Student: The target is the dihydrolipoamide acyltransferase component of a bacterial branched-chain alpha-keto acid dehydrogenase complex.

Target sequence: MAEISFPLPDLGEGLIDATVLEWIVAVGDQVERNQPLVEVETTKSSLELPSPQAGKVLRIHGEPGDTINVGEELIVFEVADDTAGIVGTVPQEAAPKRRVRLSANLDED

Starting nanobody, numbered sequentially: QVQLQESGGGLEQPGGSLRLSCATSGVISDFLIVGWYRQAPGKQRELVATFTRLGSTYYADFVEGRFTISRDNAKNTVYLQMNGLRPEDTAVYYCHARERRGRYGDFDDYWGQGTQVTVSS

All structures and binding outcomes here are computed, not measured.

The first candidate is p.Phe107Trp, in CDR3. What does it do?

Tutor: Phe107 rests against the target's Trp23, Val25 and Ala26. The mutation is expected to reduce affinity. No reliable binding arrangement emerges, perhaps because the larger indole fits poorly there.

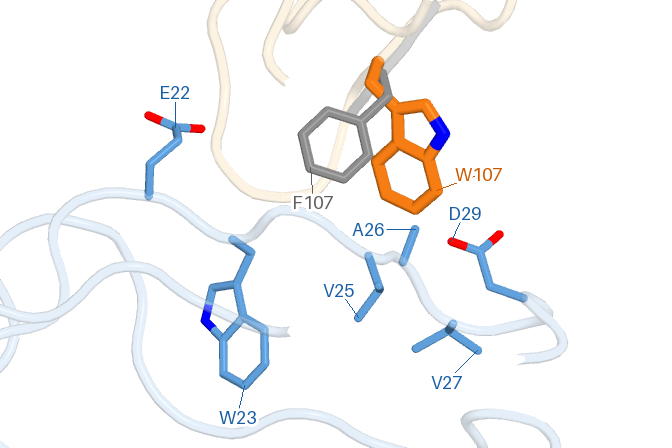
Mutation p.Phe107Trp near target Trp23, Val25 and Ala26, with the old side chain gray, the new one orange and target residues blue. Dashes in these pictures mark polar contacts in a single prediction; a bond that most other predictions lack is treated as absent in the text.

Student: What about p.Arg98Lys?

Tutor: This CDR3 arginine forms a salt bridge with target Asp29 and a hydrogen bond to the Ile24 backbone. With lysine, the nanobody is predicted to bind far worse and cannot be placed with confidence. Charge alone seems insufficient: arginine's branched guanidinium can probably serve both partners at once.

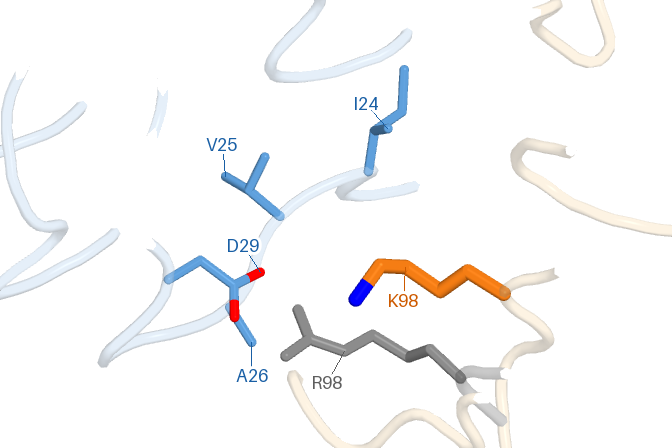
Mutation p.Arg98Lys beside target Ile24 and Asp29.

Student: And p.Tyr104Arg?

Tutor: Tyr104, in CDR3, lies against target Trp23, Ile60, Gly62, Glu63 and Pro64. Predicted affinity is essentially unchanged, so tyrosine stays. Arginine keeps those neighbors and hydrogen-bonds to the Ile60 and Gly62 backbones, though those bonds may merely replace ones to water.

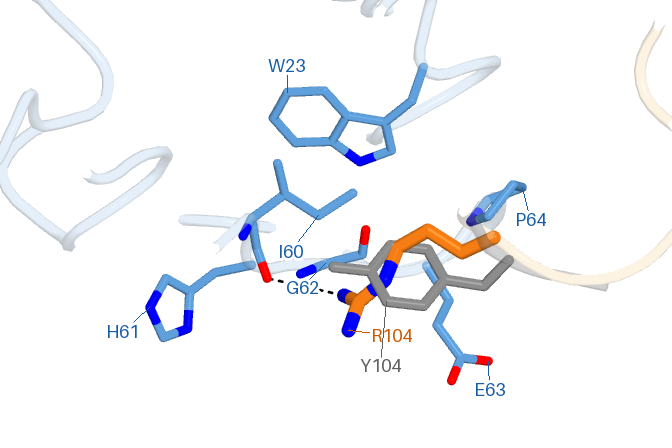
Mutation p.Tyr104Arg with target Trp23, Ile60, Gly62 and Pro64.

Student: How does p.Leu54Arg fare in CDR2?

Tutor: Leu54 sits against two target acids, Glu39 and Glu48. Arginine is expected to enhance affinity, and this candidate becomes the running best. It touches both and also reaches target Ser46. A long, positive side chain plausibly suits this acidic patch better than a hydrocarbon.

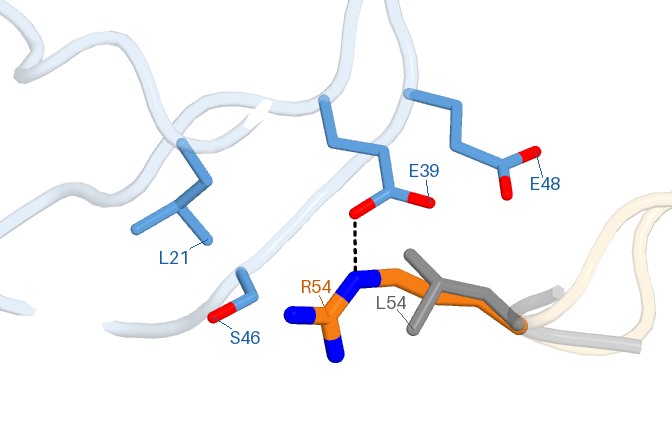
Mutation p.Leu54Arg near target Glu39, Ser46 and Glu48.

Student: What happens when p.Leu32Phe is added?

Tutor: Leu32, in CDR1, contacts target Glu22. A large drop in affinity is predicted, with no dependable pose. The rigid ring may be too bulky for this spot.

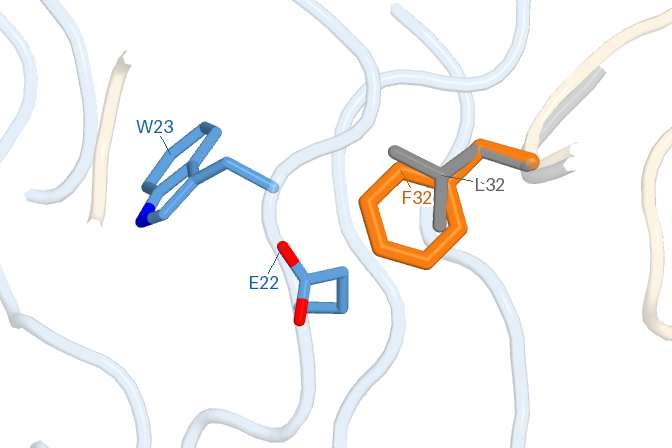
Mutation p.Leu32Phe beside target Glu22 and Trp23.

Student: Back at position 54, what about p.Arg54Ser?

Tutor: Arg54 spans target Glu39, Ser46 and Glu48, and serine is predicted to bind worse. It only hydrogen-bonds to Glu48, while the binder's Arg53 switches its salt bridge from target Glu39 to Glu22. Reach and charge both probably matter here.

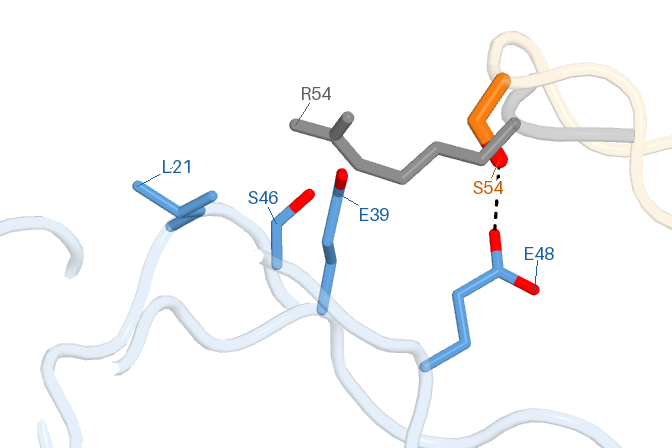
Mutation p.Arg54Ser with target Glu39, Ser46 and Glu48.

Student: And p.Tyr58Trp?

Tutor: This CDR2 tyrosine covers target Asn34, Gln35 and Pro36. Tryptophan is predicted to bind better and joins Arg54 in the running best. It lies along target Glu32, Asn34 and Gln35 and hydrogen-bonds to the Arg33 backbone. The broad indole, with its NH donor, seems well matched to this loop.

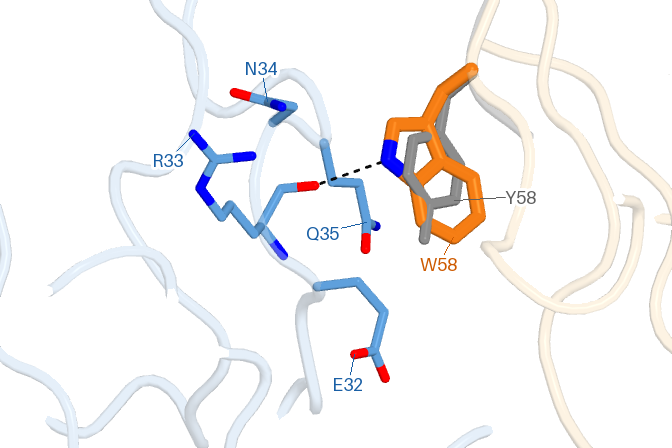
Mutation p.Tyr58Trp along target Glu32, Arg33, Asn34 and Gln35.

Student: What does p.Thr50Tyr do?

Tutor: Thr50, in CDR2, only grazes target Pro36. The mutation is expected to reduce affinity. Tyrosine touches Pro36 and hydrogen-bonds to target Gln35, but the binder's Ile33, Trp58 and Tyr104 each lose a contact. Its bulk may push the surfaces out of register.

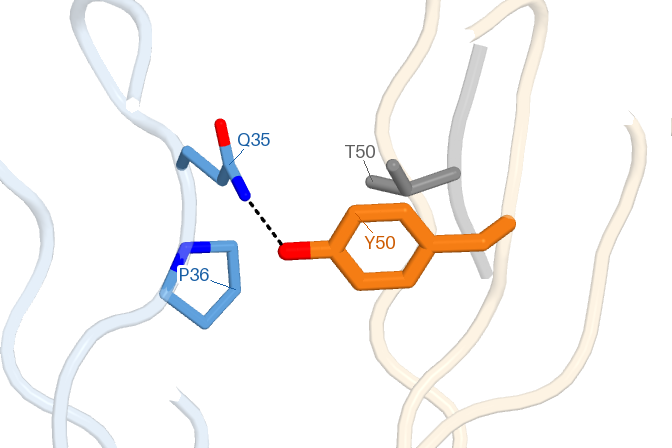
Mutation p.Thr50Tyr beside target Gln35 and Pro36.

Student: And nearby, p.Thr52Glu?

Tutor: Thr52 contacts target Pro36 and hydrogen-bonds to Glu48. This candidate is predicted to bind worse. Glutamate reaches target Ile24 but loses the hydrogen bond and sits close to Glu39 and Glu48, where like charges probably repel.

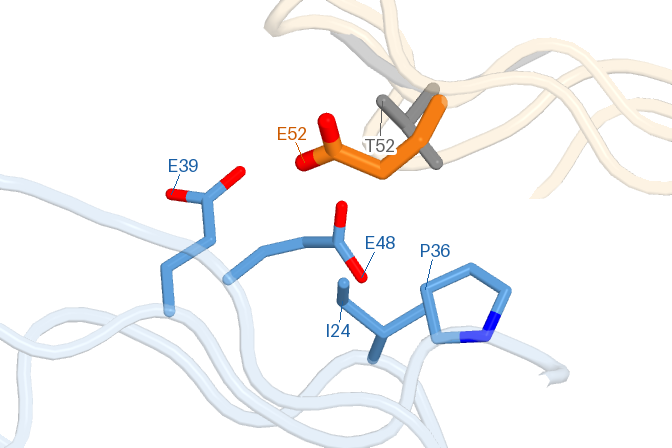
Mutation p.Thr52Glu among target Ile24, Pro36, Glu39 and Glu48.

Student: How about p.Arg100Tyr?

Tutor: Arg100, in CDR3, lies against target Glu22 and forms a salt bridge with it. Affinity is expected to fall. Tyrosine merely brushes target Pro64, so the lost charge pair is the likely cost.

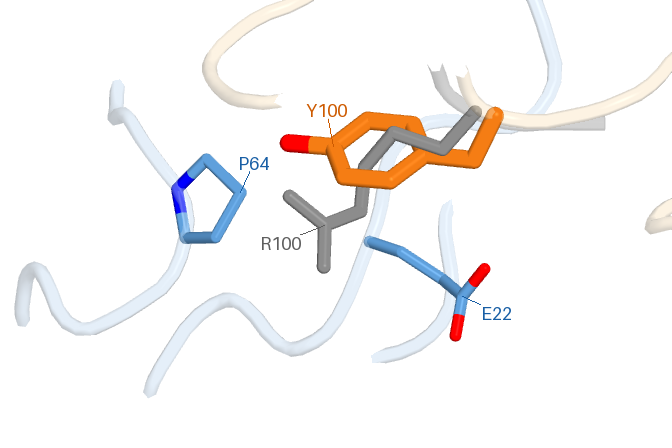
Mutation p.Arg100Tyr with target Glu22 and Pro64.

Student: What comes of p.Arg54Lys/p.Trp58Val/p.Tyr104Asp/p.Gly105Tyr?

Tutor: Arg54 covers the acidic patch and hydrogen-bonds to the target's Ser46 backbone, Trp58 lines the Glu32–Gln35 loop, Tyr104 lies by target Trp23 and Pro64, and Gly105 scarcely meets target Ala26. Together, the mutations are expected to reduce affinity sharply.

The nanobody shifts position. Lys54 pairs with target Glu39 and Tyr105 reaches target Trp23 and Ile60, but Val58 touches only Asn34 and Pro36 in the loop, and Asp104 has no lasting contact. No single mutation can be blamed.

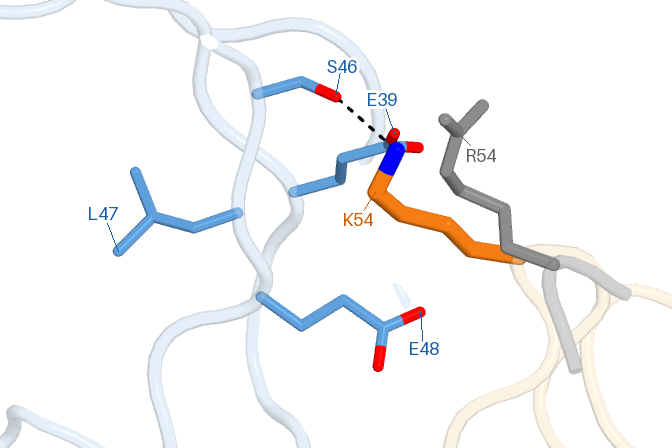
Mutation p.Arg54Lys near target Glu39, Ser46 and Glu48.

Student: What about p.Phe107Tyr?

Tutor: In the running best, Phe107 lies along the target from Trp23 to Ala26. Tyrosine is predicted to bind about equally well and is not kept. It hydrogen-bonds to target Glu22 and the Trp23 backbone, but lost packing here and at the binder's Tyr104 may offset that.

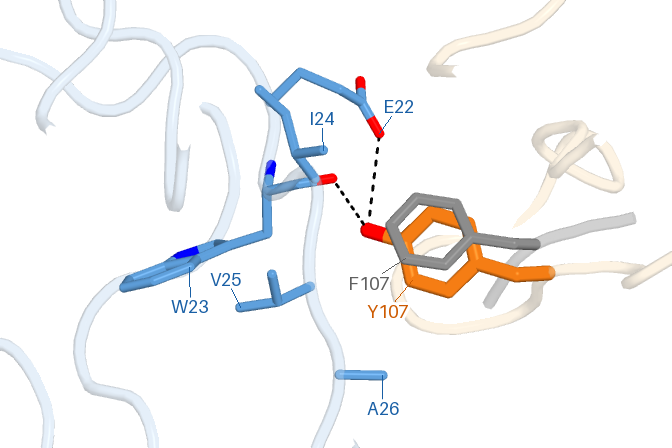
Mutation p.Phe107Tyr along target Glu22 through Ala26.

Student: And p.Ile33Met/p.Thr52Lys/p.Tyr104Pro/p.Phe107Pro?

Tutor: Ile33, in CDR1, touches target Ile24, Thr52 bonds to target Glu48, and both aromatics contact target Trp23. The combination is predicted to bind far worse, and no credible pose is found. Two prolines could distort CDR3, though their effect cannot be separated from the others.

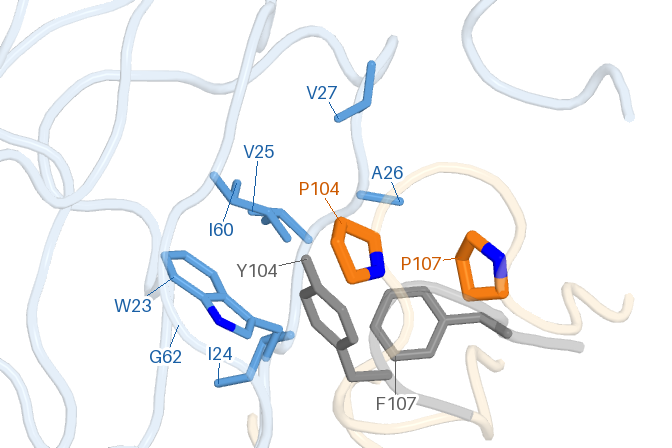
Mutations p.Tyr104Pro/p.Phe107Pro near target Trp23, Val25 and Ile60.

Student: How does p.Ile33Leu/p.Arg53Phe/p.Arg54Tyr/p.Ser56Asp do?

Tutor: Ile33 meets target Ile24, both arginines engage target Glu39, and Ser56 hydrogen-bonds to target Glu48. A steep loss of affinity is expected, again without a trustworthy pose. Removing two positive charges and adding a negative one beside an acidic patch is a plausible cause, but none is isolated.

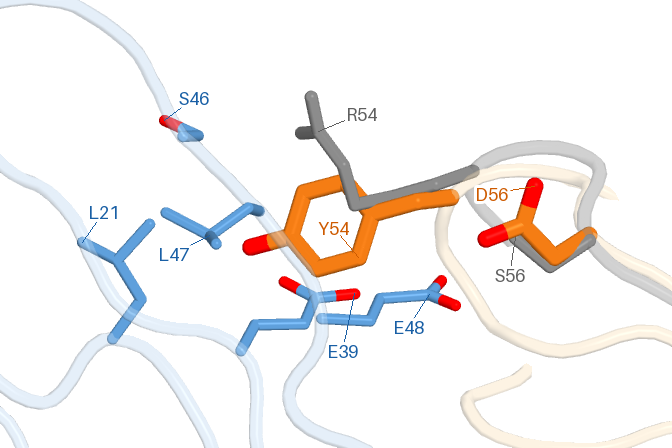
Mutations p.Arg54Tyr/p.Ser56Asp near target Glu39, Ser46 and Glu48.

Student: What about p.Ile33Val/p.Ser56Thr/p.Glu99Arg/p.Phe107Tyr?

Tutor: Ile33, Ser56 and Phe107 make the contacts just described, and the binder's Glu99, in CDR3, has no consistent partner. This set is expected to enhance affinity, and all four enter the running best.

Val33 and Thr56 keep the old contacts, Tyr107 hydrogen-bonds to the target's Trp23 backbone, and Arg99 still has no steady partner. The binder's Arg53 gains contact with target Glu22, while Tyr104 loses several contacts. These changes do not clearly explain the gain. A more positive binder may suit this acidic surface, but that is conjecture.

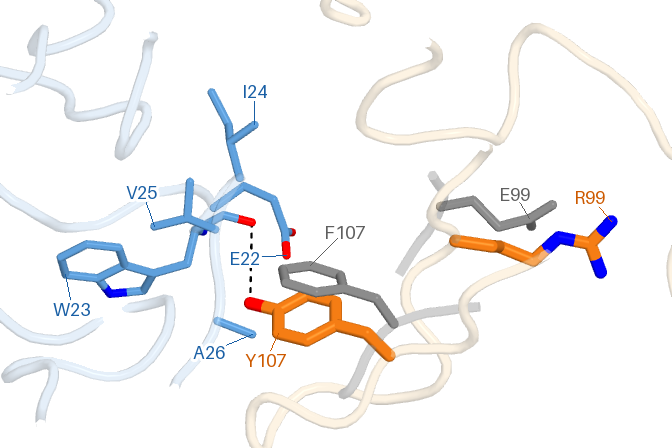
Mutations p.Glu99Arg/p.Phe107Tyr with target Glu22 through Ala26.

Student: What if p.Tyr107Phe reverses one of those?

Tutor: Tyr107 holds that bond to the target's Trp23 backbone. Predicted affinity is about the same, so tyrosine remains. Phenylalanine instead rests on target Ile24, Val25 and Ala26, and the binder's Arg54 loses a salt bridge to target Glu39. The preceding gain therefore probably comes from the other three mutations.

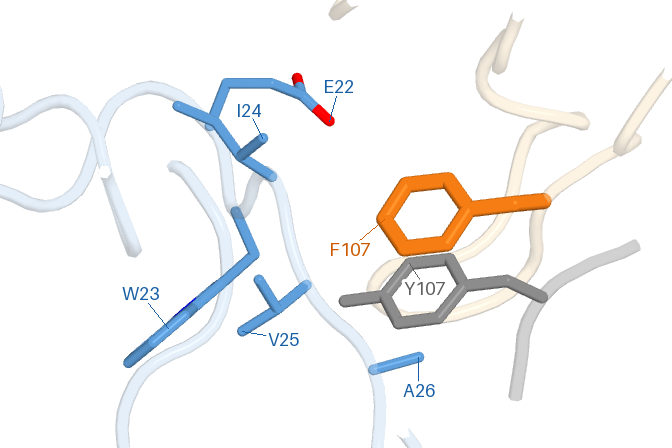
Mutation p.Tyr107Phe along target Glu22 through Ala26.

Student: And p.Trp58Asp?

Tutor: Trp58 covers target Glu32, Asn34, Gln35 and Pro36 and bonds to the Arg33 backbone. With aspartate, the nanobody is predicted to bind far worse. Its pose moves, and Asp58 hardly reaches Pro36. A short acid probably cannot replace the ring's broad surface.

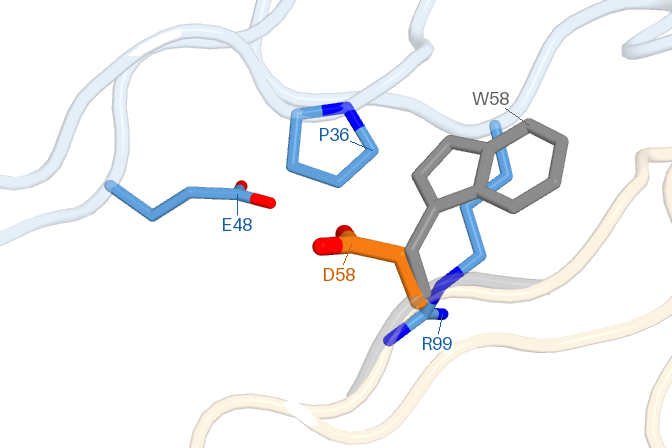
Mutation p.Trp58Asp with target Pro36 and Glu48.

Student: Which design is best overall, and what does this target want?

Tutor: The best carries p.Ile33Val/p.Leu54Arg/p.Ser56Thr/p.Tyr58Trp/p.Glu99Arg/p.Phe107Tyr. It is predicted to bind far better than the start, with moderate confidence in the modelled interface.

Final sequence: QVQLQESGGGLEQPGGSLRLSCATSGVISDFLVVGWYRQAPGKQRELVATFTRRGTTWYADFVEGRFTISRDNAKNTVYLQMNGLRPEDTAVYYCHARRRRGRYGDYDDYWGQGTQVTVSS

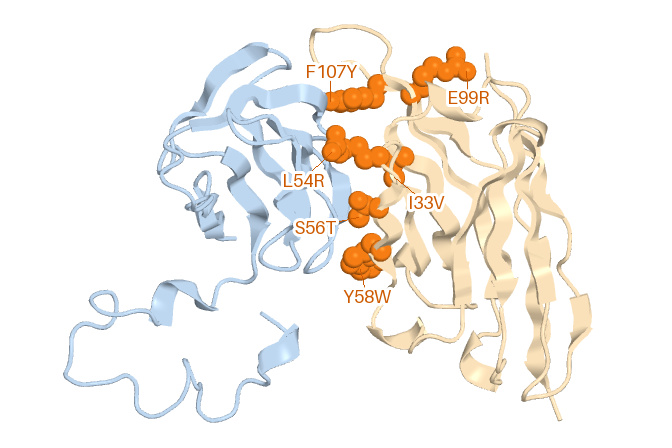
The final complex, with the target pale blue, the binder pale orange and side chains that differ from the start as orange spheres.

Tutor: The predictions favor binder arginines facing the target's acids: position 98 at Asp29, 100 at Glu22, and 53 and 54 around Glu39. They favor tryptophan at 58 across the target's Glu32–Pro36 loop, and small hydroxyl side chains at 52 and 56 for target Glu48. Modest aliphatic residues suit 32 and 33, either phenylalanine or tyrosine serves at 107, and 104 accepts tyrosine or arginine.

They disfavor acids at 52 or 58, a short side chain at 54, lysine at 98, tyrosine at 100, and larger aromatics at 32, 50 or 107, even where the extra bulk adds local contacts.